Nanobody design against UPF0235 protein DRG39_03275

Target, UPF0235 protein DRG39_03275 from a Deltaproteobacteria bacterium: MALLRVRVIPKASKQQIIREGDRVKIKLVSPPQDGRANKELKQLLSKRLKIPKSNIKIVSGEHFREKNISIHGLSLEEILERLG

Starting nanobody binder, numbered sequentially along the chain: QVQLVESGGGSVQAGGSLRLSCAASGSTSSIKIFGWFRQAPGKEREGVAALLRGIFLEYYADSVKGRFTVSLDNAKNTVYLQMNSLKPEDTALYYCAAAPRVRGSGRLVSDYDYWGQGTQVTVSA

Backbone model:
Amino acid sequence: MALLRVRVIPKASKQQIIREGDRVKIKLVSPPQDGRANKELKQLLSKRLKIPKSNIKIVSGEHFREKNISIHGLSLEEILERLG
Amino acid sequence: QVQLVESGGGSVQAGGSLRLSCAASGSTSSIKIFGWFRQAPGKEREGVAALLRGIFLEYYADSVKGRFTVSLDNAKNTVYLQMNSLKPEDTALYYCAAAPRVRGSGRLVSDYDYWGQGTQVTVSA
């Protein structure tokens, strides 16, 4: 099981995945309310990593901008390559 | 060259906690990934956790997920393995490993170039 920590920025003008320093920032268009940003987060990661959404789970920080994401079905090397 | 020295092993009762340390020295700036392995008597050495330097991306074996946490203190060049809710099955010699590039999920012995000598963890019922 791979574990990725991200910082989510909701209500952005466009979706982005940014590697900045020692963190991954993910800009989402959706607001944070009613789980909308969390749903968009999983959809974006599923598309970027080319894996099913069911292989992506928010394991901590569901209501916070700092989140831990479990990823199944890829190696650490593959995740690094696809996050680019 | 990189040298790795583990410490923090010992004996604990089931349900207890231990924190292992792995002090890295030498050409440590080249290291991209650290790993923790364990070898129980009569078993092959297995990967339990890995941590990438410079990004918060980690790997955990299913047998330890939710109980073990790997972390890095860059200022001290020291990698830690926090082991909680220990079970007798966790009894093993624990090794620290490091490599200058990421291979797979960092769970195989062949994924690493540098190794420590190991520290014993014993969990009694």
């Amino acid at each position: 099981m791979a574990l990725l920590r991200v910082r989510v920025i909701p209500k952005a003008s466009k979706q982005q995945i940014i590697r900045e320093g020692d963190r991954v920032k993910i800009k989402l268009v959706s607001p944070p309310q009613d789980g909308r940003a969390n749903k968009e987060l999983k959809q974006l990661l599923s598309k970027r990593l080319k894996i099913p959404k069911s292989n992506i789970k928010i394991v901590s920080g569901e209501h916070f901008r700092e989140k831990n994401i479990s990823i199944h079905g890829l190696s650490l090397e593959e995740i690094l390559e696809r996050l680019g | 060259q990189v040298q790795l020295v583990e410490s923090g092993g010992g004996s604990v009762q089931a349900g207890g906690s231990l924190r292992l340390s792995c002090a890295a020295s030498g050409s440590t700036s080249s290291i991209k990934i650290f790993g923790w392995f364990r070898q129980a008597p009569g078993k092959e050495r297995e990967g339990v956790a890995a941590l990438l330097r410079g990004i918060f991306l980690e790997y955990y074996a299913d047998s330890v997920k939710g109980r073990f946490t790997v972390s890095l203190d860059n200022a001290k060049n020291t990698v830690y393995l926090q082991m909680n809710s220990l079970k007798p099955e966790d009894t093993a010699l624990y090794y620290c490993a490091a490599a200058p590039r990421v291979r797979g999920s960092g769970r195989l012995v062949s994924d690493y170039d540098y190794w420590g000598q190991g520290t014993q963890v014993t969990v009694s019922a």

All structures here are computed, so every effect on binding is a prediction rather than a measurement.

Trial 1. Q: The binder's Phe56, in CDR2, rests against target Arg5 and shares a backbone hydrogen bond with it, while Arg103, in CDR3, grazes target Glu77. What do Phe56Glu and Arg103Gly do? A: Predicted binding is essentially unchanged, and the starting design stays. Glu56 keeps the backbone bond, forms a salt bridge with Arg5 and reaches target Asp22. Contacts lost elsewhere, including binder Gly104's backbone bond to target Leu76, may offset these gains.

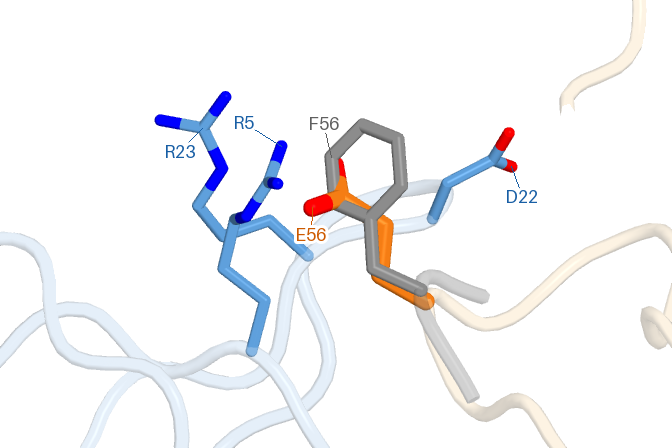
Phe56Glu beside target Arg5, Asp22 and Arg23, with the old side chain gray, the new one orange and target residues blue. These views use one predicted model apiece and draw its polar contacts as dashes; a bond that most other predictions lack is treated as absent in the text.

Trial 2. Q: Binder Leu52 and Tyr59 lie against target Leu76, while Gly104 and Ser105 hydrogen-bond to its backbone. How do Leu52Ile, Tyr59Leu, Gly104Trp and Ser105Thr fare? A: They rank far lower, with no reliable binding arrangement. A bulky tryptophan may crowd the close backbone approach that glycine allows, though any of the four could contribute.

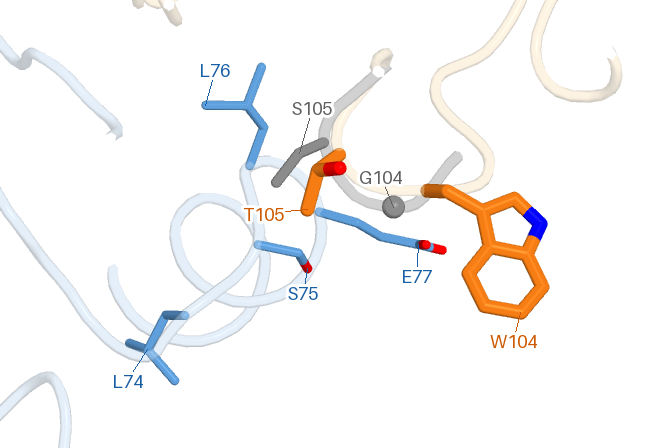
Gly104Trp and Ser105Thr overlaid on the earlier pose, near target Ser75, Leu76 and Glu77.

Trial 3. Q: Binder Tyr59 also touches target Met1, and Gly104 bonds to both Leu76 and Glu77 of the target. What follows from Phe56Gln, Tyr59Val, Arg103Lys and Gly104His? A: Binding is predicted to weaken greatly. Gln56 preserves the Arg5 contacts and Val59 trades target Met1 for Ala2, but His104 bonds only to Glu77, and binder Ser105 loses its hold. A loosened CDR3 is a plausible cause.

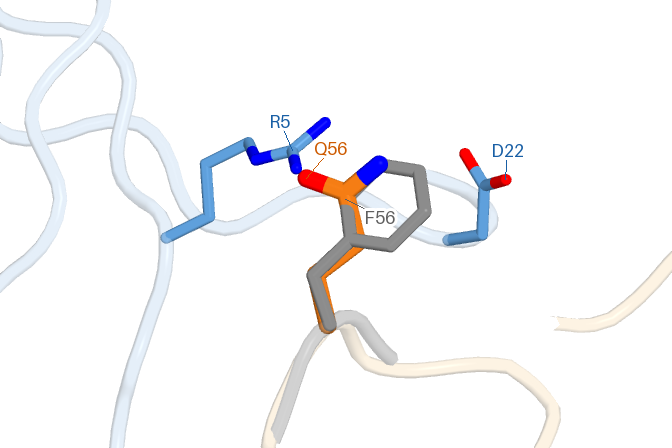
Phe56Gln beside target Arg5 and Asp22.

Trial 4. Q: Binder Leu57 nestles against target Leu4, Leu76 and Ile79, while Gly54 skims the target's Gly21–Arg23 loop. What happens with Gly54Arg, Leu57Ser, Tyr59Gly and Gly104Gln? A: A much weaker binder is expected, and no dependable complex emerges. Shrinking positions 57 and 59 probably leaves the target's hydrophobic patch uncovered.

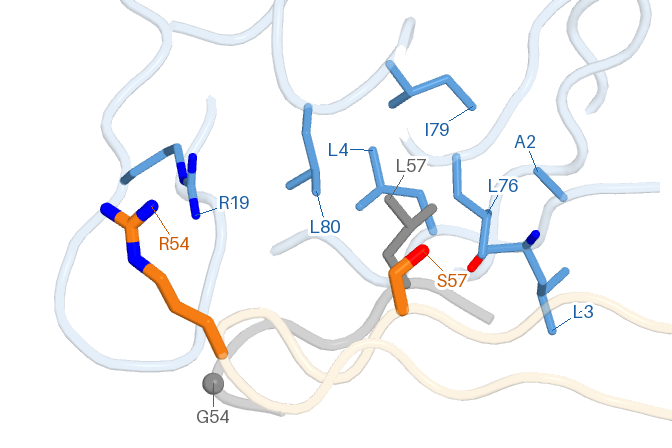
Leu57Ser and Gly54Arg overlaid on the earlier pose, near target Leu4, Arg19, Leu76 and Ile79.

Trial 5. Q: Binder Ile33, in CDR1, brushes target Leu76, Ile55 contacts target Val24, and Glu58 pairs its backbone with target Leu3. Where do Ile33Ser, Gly54Ser, Ile55Asp and Glu58Tyr lead? A: The variant ranks far lower and has no trustworthy pose. Making both isoleucines polar may cost hydrophobic contact, but the individual effects cannot be separated.

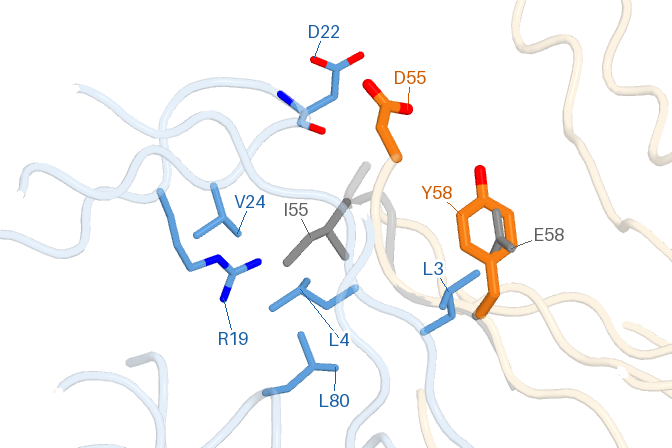
Glu58Tyr and Ile55Asp overlaid on the earlier pose, near target Leu3, Asp22 and Val24.

Trial 6. Q: Binder Arg101 lightly touches target Glu77, and Ser105 sits against target Ser75 while bonding to Leu76. What comes of Phe56Tyr, Leu57Gly, Arg101Gly and Ser105Leu? A: The replacements are predicted to weaken binding sharply, leaving the placement uncertain. Glycine cannot fill Leu57's space, and leucine lacks Ser105's hydrogen-bonding hydroxyl, so either could matter.

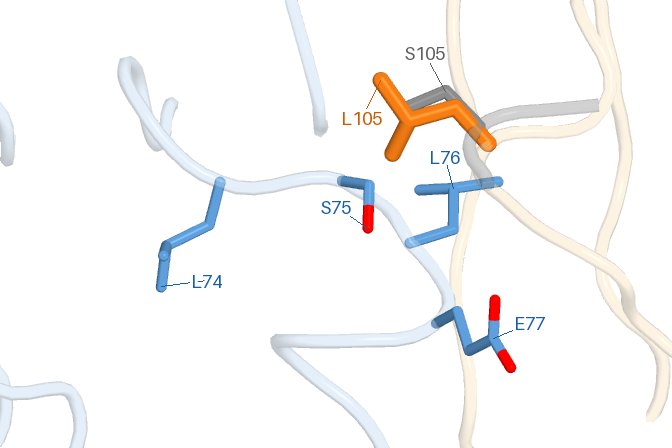
Ser105Leu overlaid on the earlier pose, near target Ser75, Leu76 and Glu77.

Trial 7. Q: Binder Glu58 holds target Leu3 through the backbone, and Tyr59 covers target Met1 and Leu76. What about Glu58Asn with Tyr59Lys? A: This pair ranks far lower, without a credible docked structure. Asparagine could in principle keep the backbone bond, so suspicion falls on exchanging an aromatic ring for a charge beside nonpolar residues.

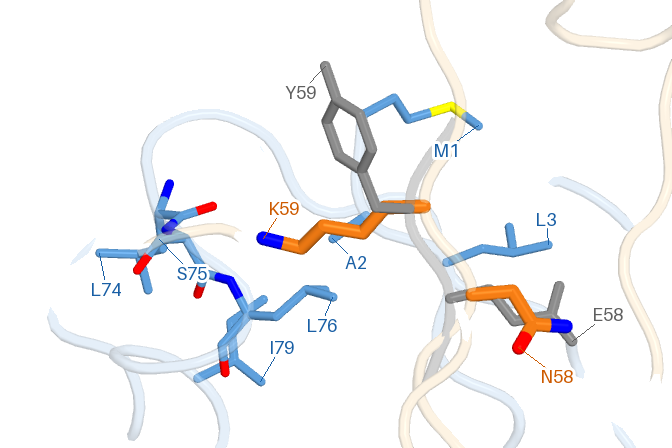
Glu58Asn and Tyr59Lys overlaid on the earlier pose, near target Met1, Leu3 and Leu76.

Trial 8. Q: Binder Gly54 skims the loop around target Asp22, Glu58 bonds to target Leu3, and Asp111 and Asp113 make no lasting contact. How do Gly54Ser, Glu58Ser, Asp111His and Asp113Lys compare? A: They are predicted to strengthen binding, and all four enter the best design so far. Ser58 keeps the backbone bond, Ser54 remains peripheral, and binder Phe56 gains contact with Asp22, although Tyr59 and Val102 each lose some packing. His111 and Lys113 stay off the target. Shedding negative charge might help, but the contacts offer no clear explanation.

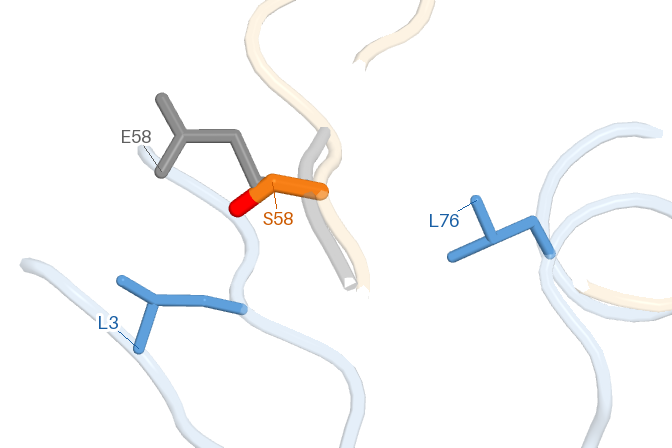
Glu58Ser with target Leu3 and Leu76.

Trial 9. Q: Binder Leu52 contacts target Leu76 and Leu80, Phe56 contacts target Arg5 and Asp22, and Ala99 and Pro100 have no steady partner. What do Leu52Ala, Phe56Thr, Ala99Gly and Pro100Thr change? A: The variant ranks about level and is not kept. Ala52 scarcely reaches Leu80, but binder Leu57 now packs there, and Thr56 adds hydrogen bonds to Asp22's backbone. These contacts may compensate for the smaller side chains.

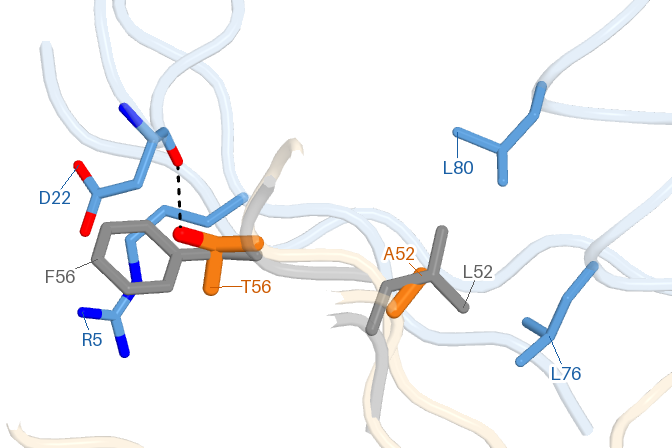
Phe56Thr and Leu52Ala with target Arg5, Asp22, Leu76 and Leu80.

Trial 10. Q: Binder Ile33 brushes target Leu76, and Ile55 now lies against target Asp22, Val24 and Leu80. What is the effect of Ile33Val and Ile55Gln? A: The result is expected to be a much weaker binder, with no convincing pose. Both replacements reduce hydrophobic surface, but the trial cannot show whether one or the combination is responsible.

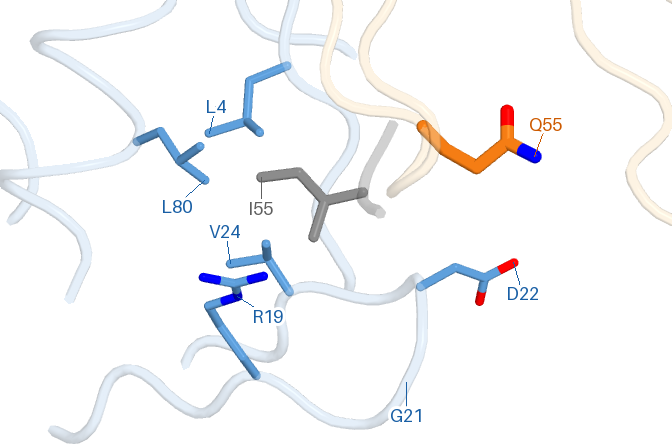
Ile55Gln overlaid on the earlier pose, near target Asp22, Val24 and Leu80.

Trial 11. Q: Binder Leu52 and Tyr59 touch target Leu76, while Val102 and, faintly, Arg103 touch target Glu77. How do Leu52Ile, Tyr59Gln, Val102Ile and Arg103Lys perform? A: They rank far lower. The replaced positions keep their partners, and Ile102 even adds target Leu80. However, binder Tyr60 stops packing against target Met1 and Ser105 lets go of target Ser75 and Leu76, suggesting that the cost falls on neighboring anchors.

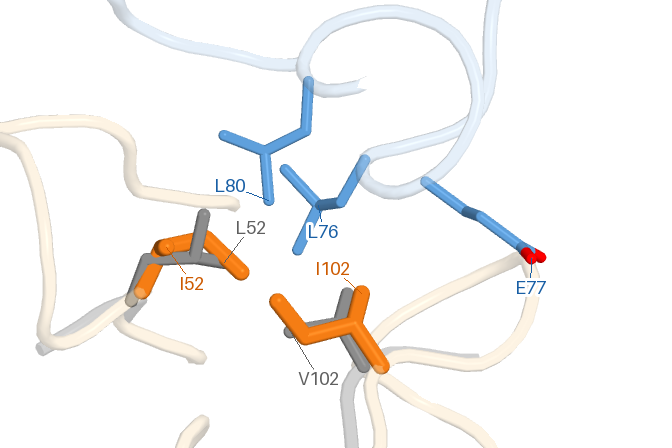
Val102Ile and Leu52Ile with target Leu76, Glu77 and Leu80.

Trial 12. Q: Binder Leu52 and Leu57 share target Leu76, Ser54 grazes target Arg19, and Val102 meets target Glu77. What results from Leu52Gly, Ser54His, Leu57Met and Val102Asn? A: Predicted binding weakens greatly, and the model finds no firm placement. Methionine is hydrophobic but may not reproduce leucine's fit, especially with side-chain support also removed at 52.

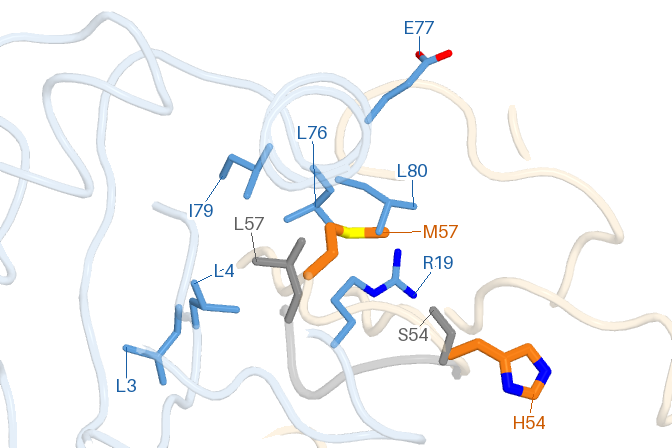
Leu57Met and Ser54His overlaid on the earlier pose, near target Leu4, Arg19, Leu76 and Ile79.

Trial 13. Q: Binder Gly104 and Ser105 grip the target's Ser75–Glu77 stretch, Ile33 brushes it, and Phe56 meets target Arg5. What do Ile33His, Phe56Ile, Gly104Ala and Ser105Phe bring? A: The design ranks far lower, and its pose is unresolved. Enlarging both small CDR3 residues may push the hydrogen-bonding backbones apart.

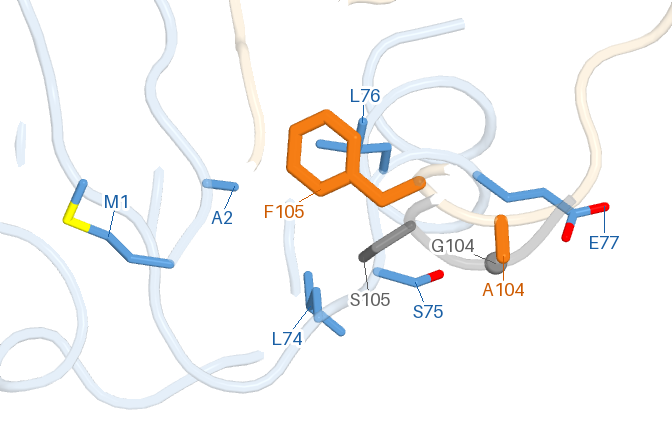
Ser105Phe and Gly104Ala overlaid on the earlier pose, near target Ser75, Leu76 and Glu77.

Trial 14. Q: Binder Leu57, Tyr59 and Ser105 surround target Leu76, with Val102 against target Glu77. What happens with Leu57Trp, Tyr59Phe, Val102Arg and Ser105Tyr? A: A far weaker binder is expected, and no reliable complex forms in the model. Arginine could complement Glu77, but large rings at 57 and 105 may overfill the site.

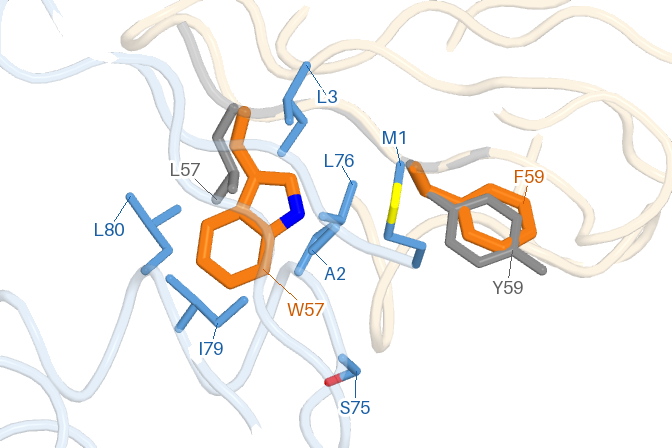
Leu57Trp and Tyr59Phe overlaid on the earlier pose, near target Met1, Leu76 and Ile79.

Trial 15. Q: Binder Ser54 and Arg103 touch the target only lightly, whereas Leu57 and Ser105 sit against its Leu76. How do Ser54Leu, Leu57Val, Arg103Asn and Ser105Trp fare? A: They are predicted to weaken binding severely, with no dependable pose. Valine may be too short for the hydrophobic patch, and tryptophan too large for serine's niche.

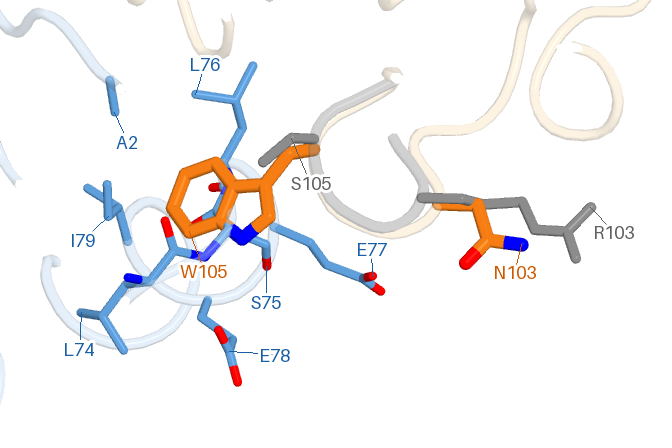
Ser105Trp and Arg103Asn overlaid on the earlier pose, near target Ser75, Leu76 and Glu77.

Trial 16. Q: Binder Ile55 contacts target Asp22, Val24 and Leu80, Ser58 bonds to target Leu3, and Pro100 and Gly106 lack steady contacts. What follows from Ile55Gln, Ser58Arg, Pro100Ser and Gly106Ala? A: The variant ranks higher and becomes the best design so far. Gln55 barely meets the target, while binder Phe56 shifts its packing from target Arg5 and Asp22 to Leu4, Arg19 and Val24. Burying that ring may outweigh Arg58's like charge near Arg5 and Val102's lost contact with target Glu77. Ala106 just reaches target Leu76. Ile55Gln also appeared in trial 10, so its accompanying replacements evidently matter.

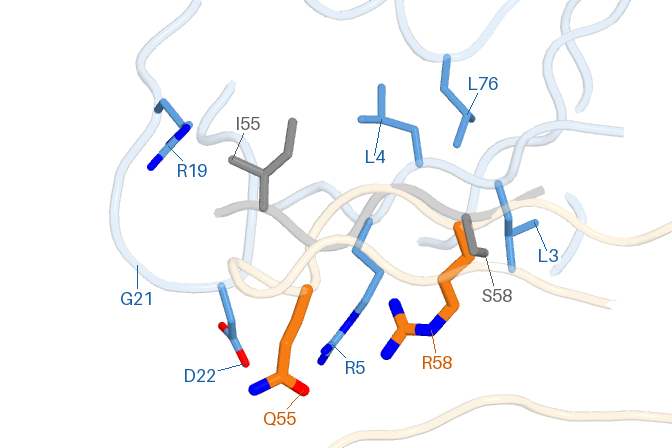
Ser58Arg and Ile55Gln with target Leu3, Arg5, Arg19 and Asp22.

Trial 17. Q: Binder Phe56 now nestles among target Leu4, Arg19, Arg23, Val24 and Leu80. Leu52 also touches Leu80, Arg53 has no steady partner, and Arg58 lies near target Arg5. What do Leu52Ala, Arg53Ser, Phe56Thr and Arg58Glu do? A: They rank far lower, leaving no credible pose, although glutamate should suit Arg5. Leu52Ala and Phe56Thr were tolerated in trial 9, when Ile55 was present. Without it, the hydrophobic contact may depend more on Phe56.

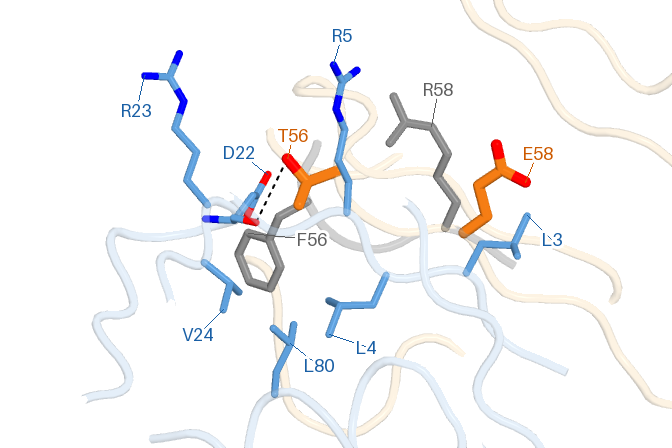
Phe56Thr and Arg58Glu overlaid on the earlier pose, near target Leu4, Arg5, Val24 and Leu80.

Trial 18. Q: Binder Lys32 makes no lasting target contact, and Arg58 bonds to target Leu3 while sitting close to Arg5. How do Lys32Glu and Arg58Ser compare? A: The variant is expected to be a stronger binder, and both replacements are kept. Ser58 preserves the backbone bond, binder Val102 regains target Glu77, and Glu32 stays clear of the target. Relief of repulsion with Arg5 is a likely reason, though Glu32 may contribute indirectly.

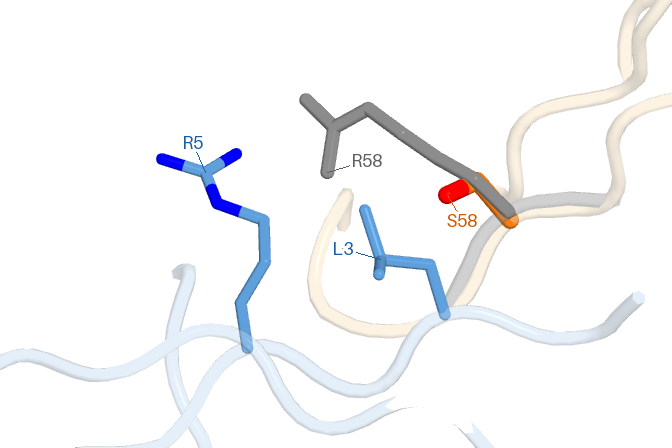
Arg58Ser beside target Leu3 and Arg5.

The best design overall comes from trial 18: QVQLVESGGGSVQAGGSLRLSCAASGSTSSIEIFGWFRQAPGKEREGVAALLRSQFLSYYADSVKGRFTVSLDNAKNTVYLQMNSLKPEDTALYYCAAASRVRGSARLVSHYKYWGQGTQVTVSA

It ranks far higher than the start, has a confidently modeled interface, and carries Lys32Glu, Gly54Ser, Ile55Gln, Glu58Ser, Pro100Ser, Gly106Ala, Asp111His and Asp113Lys.

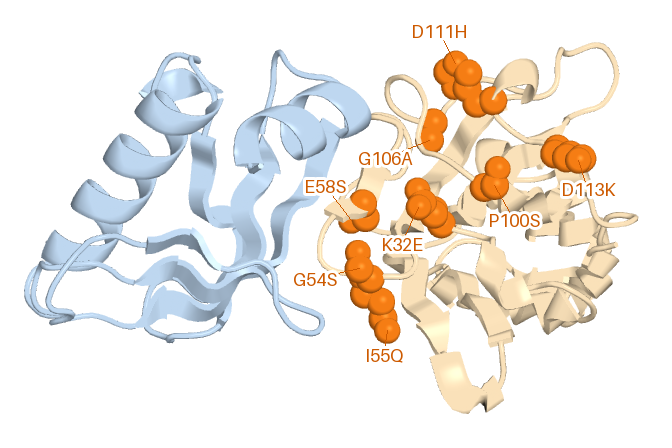
The final complex, with the target pale blue, the binder pale orange and side chains that differ from the start as orange spheres.

For this target, the predictions favor backbone pairing beside a well-fitted hydrophobic patch. Binder positions 56, 58 and 60 hydrogen-bond to target Arg5, Leu3 and Met1, with framework Tyr60 and Lys65 packing against Met1. A small, neutral serine suits 58. Nonpolar side chains at Leu52, Phe56, Leu57 and Val102, together with the Tyr59 ring, cover target Leu4, Val24, Leu76, Ile79 and Leu80. Small Gly104 and Ser105 let CDR3 bond closely to target Leu76 and Glu77.

The predictions argue against bulk at 104 or 105, replacing Leu57 or Tyr59, positive charge near target Arg5, and shrinking Leu52 and Phe56 once Ile55 is gone. Because every trial combines replacements, these preferences remain inferences about individual positions.